# Designing a nanobody against archaeal NusA

The nanobody covers a leucine-rich helical surface, edged with charged side chains and loops, on NusA, a probable transcription termination protein from Archaea.

Target sequence: MVRLKLDQETLGLSLLMERISGVRVKDCFRDEDVLYFVVSPGYLGKAIGKGGANIKKIQTELGKKIRIIEFRDNMIDFVKNVIYPLKVAEVVEEENIVYIKDPNKKTKSLLIGRDGKNLKLINRAVKRFFSVDDVKVI

Starting nanobody: EVQLVESGGGLVQPGGSLTLSCAASGFTFSDYHMAWYRQAPGKKRELVAFITLHGLPAYMDSVKGRFTISRDNAKNSVYLQMNSLRAEDTAVYYCAALKRLGSTLSWGQGTLVTVSS

Structure prediction before any mutation:
Amino acid sequence: MVRLKLDQETLGLSLLMERISGVRVKDCFRDEDVLYFVVSPGYLGKAIGKGGANIKKIQTELGKKIRIIEFRDNMIDFVKNVIYPLKVAEVVEEENIVYIKDPNKKTKSLLIGRDGKNLKLINRAVKRFFSVDDVKVI
Amino acid sequence: EVQLVESGGGLVQPGGSLTLSCAASGFTFSDYHMAWYRQAPGKKRELVAFITLHGLPAYMDSVKGRFTISRDNAKNSVYLQMNSLRAEDTAVYYCAALKRLGSTLSWGQGTLVTVSS
Repeated sequence: MVRLKLDQETLGLSLLMERISGVRVKDCFRDEDVLYFVVSPGYLGKAIGKGGANIKKIQTELGKKIRIIEFRDNMIDFVKNVIYPLKVAEVVEEENIVYIKDPNKKTKSLLIGRDGKNLKLINRAVKRFFSVDDVKVI
Repeated sequence: EVQLVESGGGLVQPGGSLTLSCAASGFTFSDYHMAWYRQAPGKKRELVAFITLHGLPAYMDSVKGRFTISRDNAKNSVYLQMNSLRAEDTAVYYCAALKRLGSTLSWGQGTLVTVSS
């Protein structure tokens, strides 16, 4: 499993995460006021810690919110992890575009977010690992 | 004006020890993470050690067990204790002040460490 090249500015944050949780960080990136860590399959629970102890300690040390996303080699499964805890009817790929499908208008609105910001985040997270042209909500 | 001033670099033999210091001014020191980076000739600047605003340190594998980062908020200073030095530790060492999400507020001018027989 190949660790993505970490930005030197986020590498220190990744080392902190690893020290607190014992889990190697696959990727670390920022979006607004939130820091995202991507961990290898099977390590999400360890990264969070019992009762959220690890995630709480990391947030205290950084003074910022974090999210931990479990990497999956299957792109569709990874998209589902990125949008967690939202549940959708279907995620499919057609012609190098990922479609997140749900008939519920509220669910689609949450996936897109104000000014499309959530969909932009989903696209950025997925494109860091997979060669895909776009992620769309329908 | 934000300033970071490194000191303590010099020539040392392999296996030796050296303490780097970085004095900070012009910002609220206790609100920032601090780090040491180094740049060997012809190479990219790389992280060495990181310490949170609350004093929790973390290290790159290449220096773990040999280097210790610490900070003193009362003196607005960060330190790097370097033990068991090796030729590959030869570099210009830079102190950096980091925002909470990791972006750089400021860099120091650097202090040269040369490890040579």

All structures and binding effects here are computed, not measured. Numbering runs sequentially along each chain, without an antibody scheme, and residues belong to the binder unless marked as the target's. Each variant is built on and compared with the reference, the best design so far.

## The CDR2 and CDR3 contacts

Should proline 57 to serine with threonine 104 to asparagine be avoided? Yes, predicted binding drops. Ser57 keeps the backbone hydrogen bond to target Arg19 but lacks the proline ring's packing. Asn104 loses the backbone bond to target Glu9 and finds no lasting partner. Either loss could be responsible.

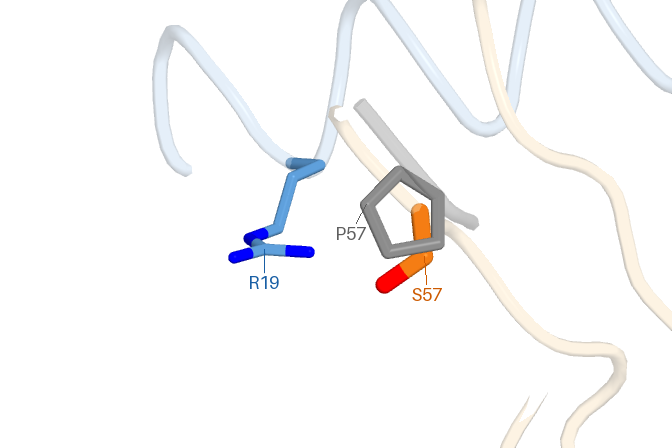
Proline 57 to serine beside target Arg19, with the old side chain gray, the new one orange and the target blue. Throughout, dashed lines are the polar contacts of just the one model drawn; the text counts only contacts that most of the models share.

Does binding go down after threonine 52 to tyrosine? Yes, it is predicted to fall sharply. Thr52 rests against target Leu16 and hydrogen-bonds to target Glu61, whereas the variant cannot be placed reliably. A large ring probably does not fit this space.

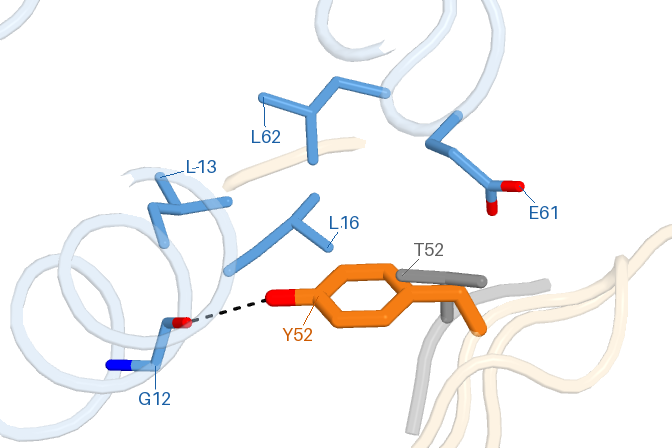
Threonine 52 to tyrosine, with target Leu13, Leu16, Glu61 and Leu62.

Glycine 102 to isoleucine makes a better binder: agree or disagree? Disagree; modelled binding is far worse. Gly102 only brushes target Glu9, Leu13 and Arg30, yet replacing it leaves the binding arrangement uncertain. The loop may need glycine's small size or backbone freedom.

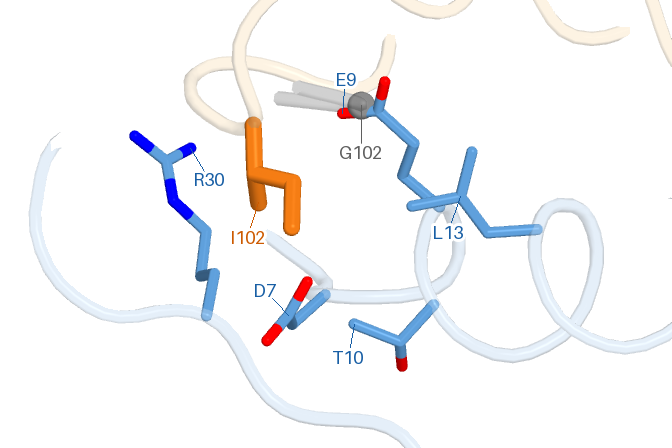
Glycine 102 to isoleucine, with target Glu9, Leu13 and Arg30.

Should phenylalanine 50 to serine with alanine 58 to aspartate be avoided? Yes, computed binding drops steeply, and no dependable complex emerges. In the reference, Phe50 covers target Gly12 and Leu13, and Ala58 meets target Leu15. Removing a ring and adding a charge both seem ill-suited to this nonpolar patch, though their effects cannot be separated.

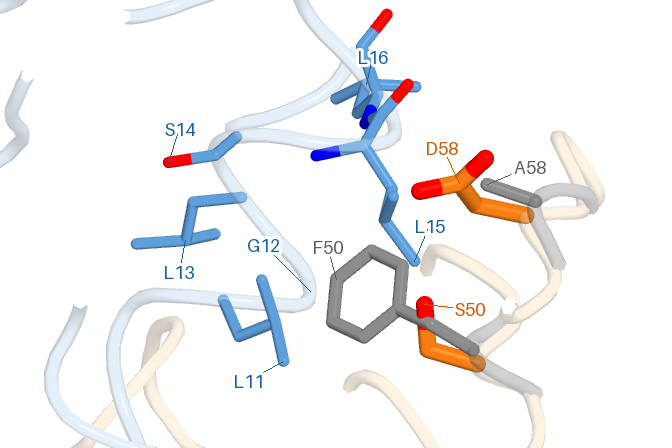
Phenylalanine 50 to serine and alanine 58 to aspartate, laid onto the reference pose near target Gly12, Leu13 and Leu15.

Does threonine 52 to lysine weaken binding? Yes, the predicted loss is large. Lysine could in principle pair with target Glu61, threonine's hydrogen-bond partner, but the variant has no clear placement. As with tyrosine, size is a plausible obstacle.

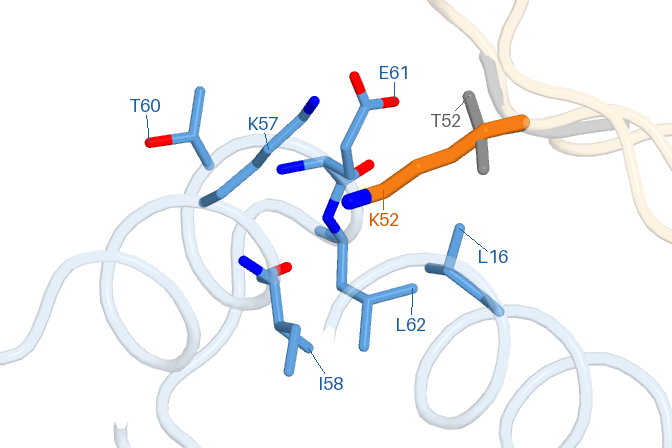
Threonine 52 to lysine, laid onto the reference pose near target Leu16, Lys57 and Glu61.

Glycine 102 to alanine beats the reference: agree or disagree? Disagree; it is expected to bind worse. Ala102 gains a backbone hydrogen bond to target Arg30, but contacts shift elsewhere, and Leu47 loses its backbone bond to target Gln8. Even a methyl group may disturb how the binder sits.

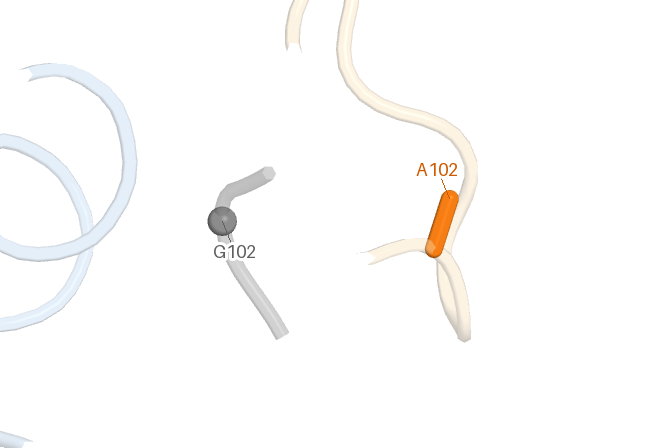
Glycine 102 to alanine, with the old binder laid onto the new pose and no target residue close enough to draw.

Should phenylalanine 50 to leucine with threonine 52 to phenylalanine be avoided? Yes, predicted binding is much weaker, and the new contacts are uncertain. The pair removes both the ring over target Gly12 and the hydroxyl that bonds to target Glu61. Crowding at 52 would fit the earlier variants, but Leu50 may contribute.

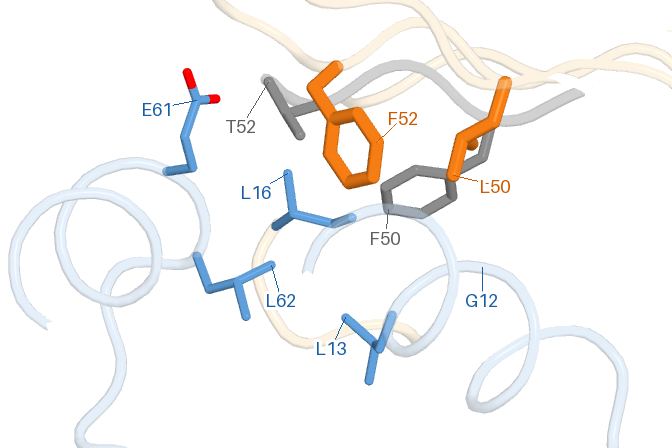
Phenylalanine 50 to leucine and threonine 52 to phenylalanine, with target Gly12, Leu13, Leu16 and Glu61.

## Around the target's helix end and adjoining loop

Does binding go down after histidine 54 to lysine? No, it is predicted to rise, and this variant becomes the reference. Lys54 gives up histidine's hydrogen bond to the backbone of target Thr60 but stays against target Glu61, where Thr52 adds packing. A positive charge may suit this acidic neighbor, although no salt bridge appears.

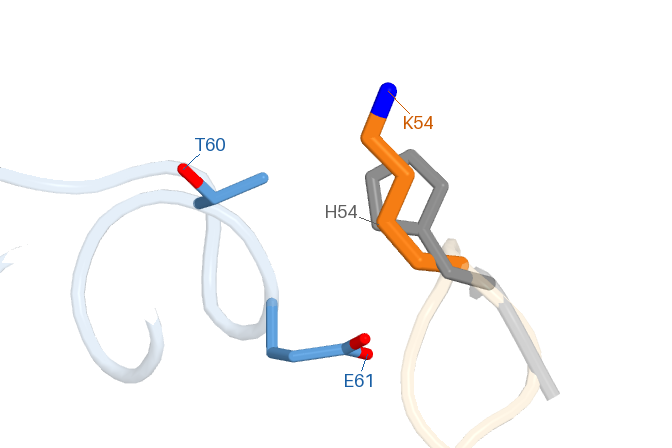
Histidine 54 to lysine, with target Thr60 and Glu61.

Arginine 100 to lysine with threonine 104 to isoleucine makes a better binder: agree or disagree? Agree; computed binding improves, and both edits carry forward. Like arginine, Lys100 lies against target Gly63 and Lys64. Where Thr104 only grazes target Glu9 in the reference, Ile104 adds packing and a backbone hydrogen bond. That may help, but neither edit is tested alone.

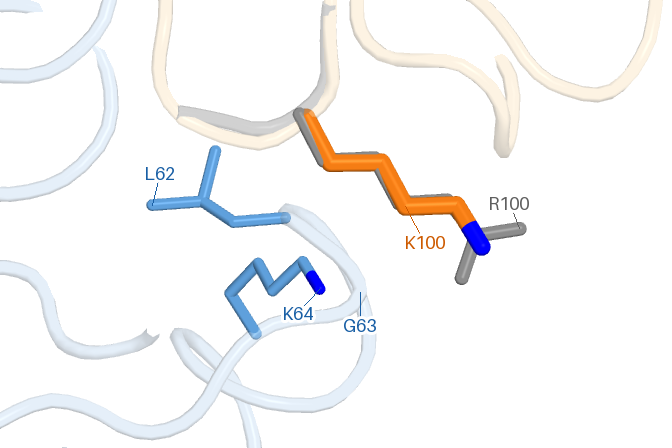
Arginine 100 to lysine, with target Leu62, Gly63 and Lys64.

Should leucine 56 to tryptophan be avoided? Yes, modelled binding drops greatly. Leu56 nestles among target Leu16, Arg19, Ile20 and Glu61. Trp56 keeps most of these contacts but trades target Arg19 for target Lys57. The broad ring may fit less well, though this exchange hardly explains so large a loss.

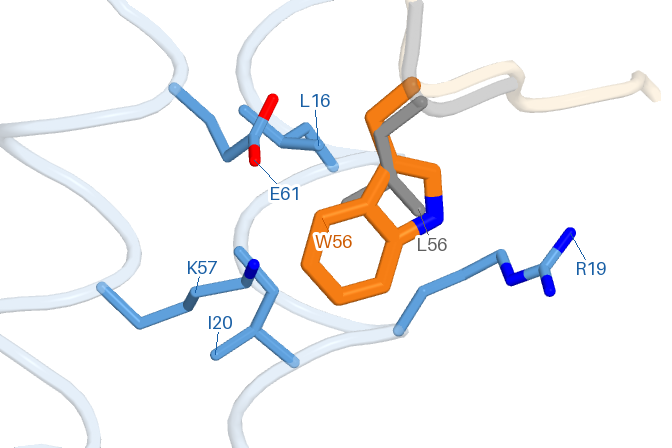
Leucine 56 to tryptophan, with target Leu16, Arg19, Ile20, Lys57 and Glu61.

Does binding weaken after histidine 33 to methionine with serine 103 to glutamine? Yes, it is predicted to weaken severely, with no trustworthy bound structure. His33 touches target Leu62 and hydrogen-bonds to its backbone, a bond methionine is poorly equipped to replace. Ser103 only skims target Glu9 and Arg30, but a longer side chain there could also matter.

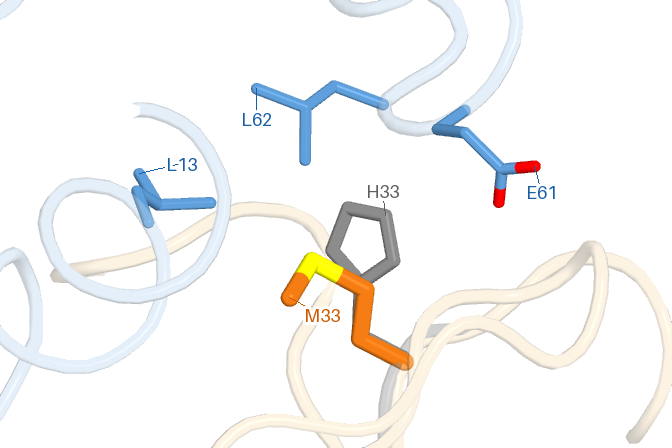
Histidine 33 to methionine, laid onto the reference pose near target Leu13, Glu61 and Leu62.

## The helical face and its rim

Phenylalanine 50 to methionine with proline 57 to tyrosine improves on the reference: agree or disagree? Disagree; predicted binding is worse. Met50 keeps the ring's partners and also reaches target Leu16, while Tyr57 adds a hydrogen bond to target Arg19. Elsewhere, Met60 loses target Leu15 and Leu101 loses target Leu35. These mixed changes do not clearly explain the result.

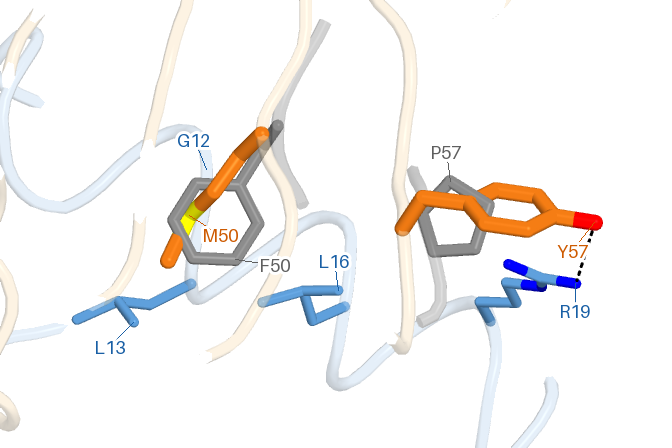
Phenylalanine 50 to methionine and proline 57 to tyrosine, with target Gly12, Leu13, Leu16 and Arg19.

Should leucine 53 to serine with leucine 101 to aspartate be avoided? Not necessarily; computed binding is about level, and the reference stays. Ser53 gives up only faint contacts. Asp101 exchanges leucine's packing against target Asp33, Leu35 and Lys64 for a salt bridge with target Arg30, so gains and losses may cancel.

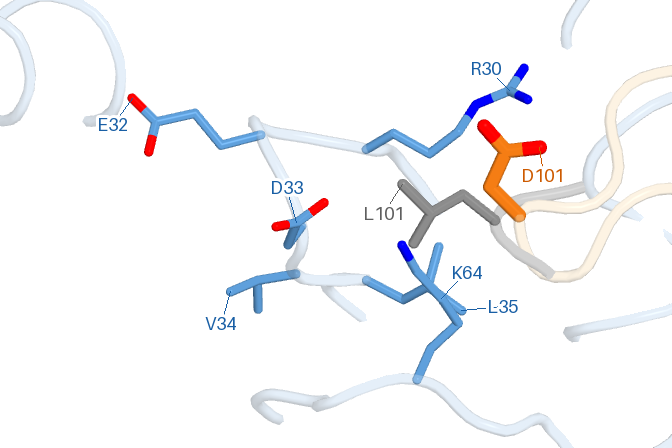
Leucine 101 to aspartate, with target Arg30, Asp33, Leu35 and Lys64.

Does binding go down after threonine 52 to tyrosine with leucine 98 to tyrosine? Yes, it is expected to fall a long way, and the binder's position becomes doubtful. Leu98 scarcely reaches target Glu9, while Thr52 fits against target Leu16 and Glu61. Tyr52 alone has a similar effect on the starting design, making it the likelier cause.

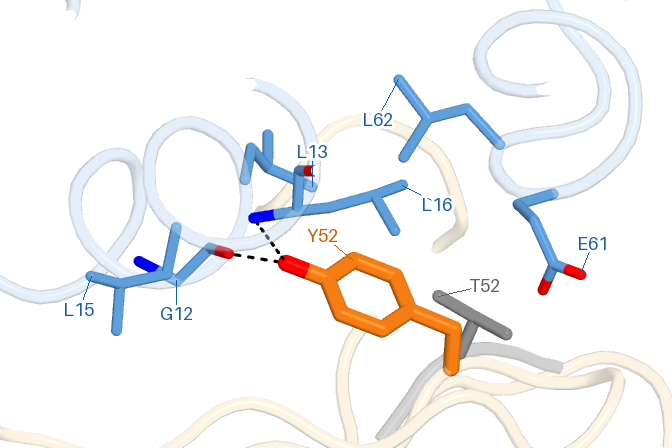
Threonine 52 to tyrosine, with target Leu13, Leu15, Leu16 and Glu61.

Leucine 53 to tryptophan with proline 57 to glycine makes a better binder: agree or disagree? Agree; predicted binding strengthens, and both edits enter the reference. Leu53 hardly meets the target, whereas Trp53 hydrogen-bonds to the backbone of target Glu61 and lies against target Gly63. Gly57 loses proline's packing but keeps the backbone bond to target Arg19. Tryptophan's reach may suit this edge, though the gain belongs to the pair.

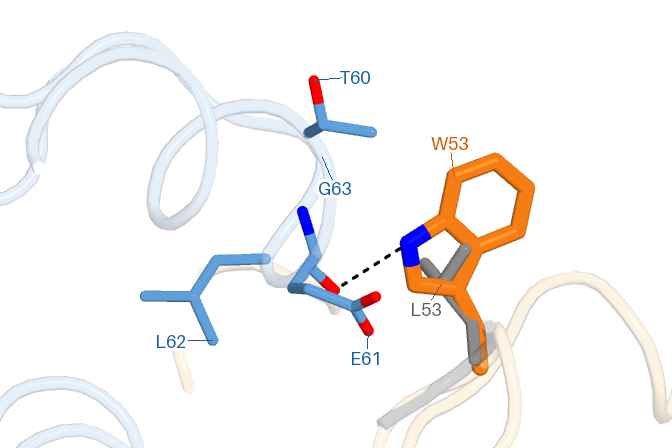
Leucine 53 to tryptophan, with target Thr60, Glu61, Leu62 and Gly63.

Should leucine 101 to phenylalanine with glycine 102 to serine be avoided? Yes, modelled binding drops sharply. Phe101 leaves target Asp33 and engages target Arg30, while Ser102, like glycine, makes only glancing contact. Farther away, His33 loses its bond to target Leu62, and Phe50 and Thr52 lose some packing. Replacing glycine may again shift the binder, but the larger ring could share the blame.

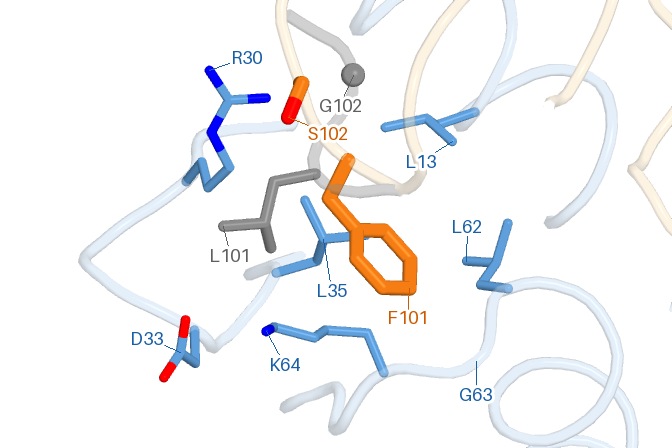
Leucine 101 to phenylalanine and glycine 102 to serine, with target Arg30, Asp33, Leu35 and Lys64.

## The whole interface

The best design carries Trp53, Lys54, Gly57, Lys100 and Ile104. It is predicted to bind far better than the start, with a confidently modelled interface.

Its sequence: EVQLVESGGGLVQPGGSLTLSCAASGFTFSDYHMAWYRQAPGKKRELVAFITWKGLGAYMDSVKGRFTISRDNAKNSVYLQMNSLRAEDTAVYYCAALKKLGSILSWGQGTLVTVSS

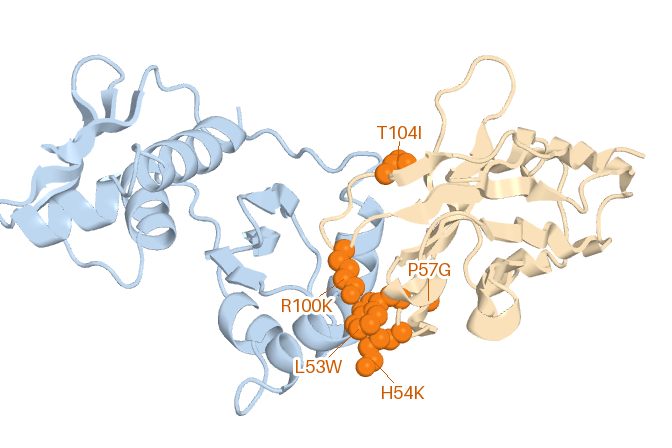
The final complex, with the target pale blue, the binder pale orange and side chains that differ from the start as orange spheres.

The predictions favor a nonpolar core of Leu47, Phe50, Leu56, Ala58 and Met60 over the target's helical leucines. Beside it, they favor hydrogen-bonding side chains: small Thr52 for target Glu61, His33 for the backbone of target Leu62, and Tyr37 for that of target Gln8.

At the rim, they favor lysine at 54, large Trp53 paired with Gly57, and positive Lys100 paired with nonpolar Ile104. Position 101 appears to accept either leucine's packing or aspartate's salt bridge. They argue against bulky or long side chains at 52, tryptophan at 56 and replacing Gly102. Replacing His33 or Phe50 also looks risky, although that evidence comes only from paired edits.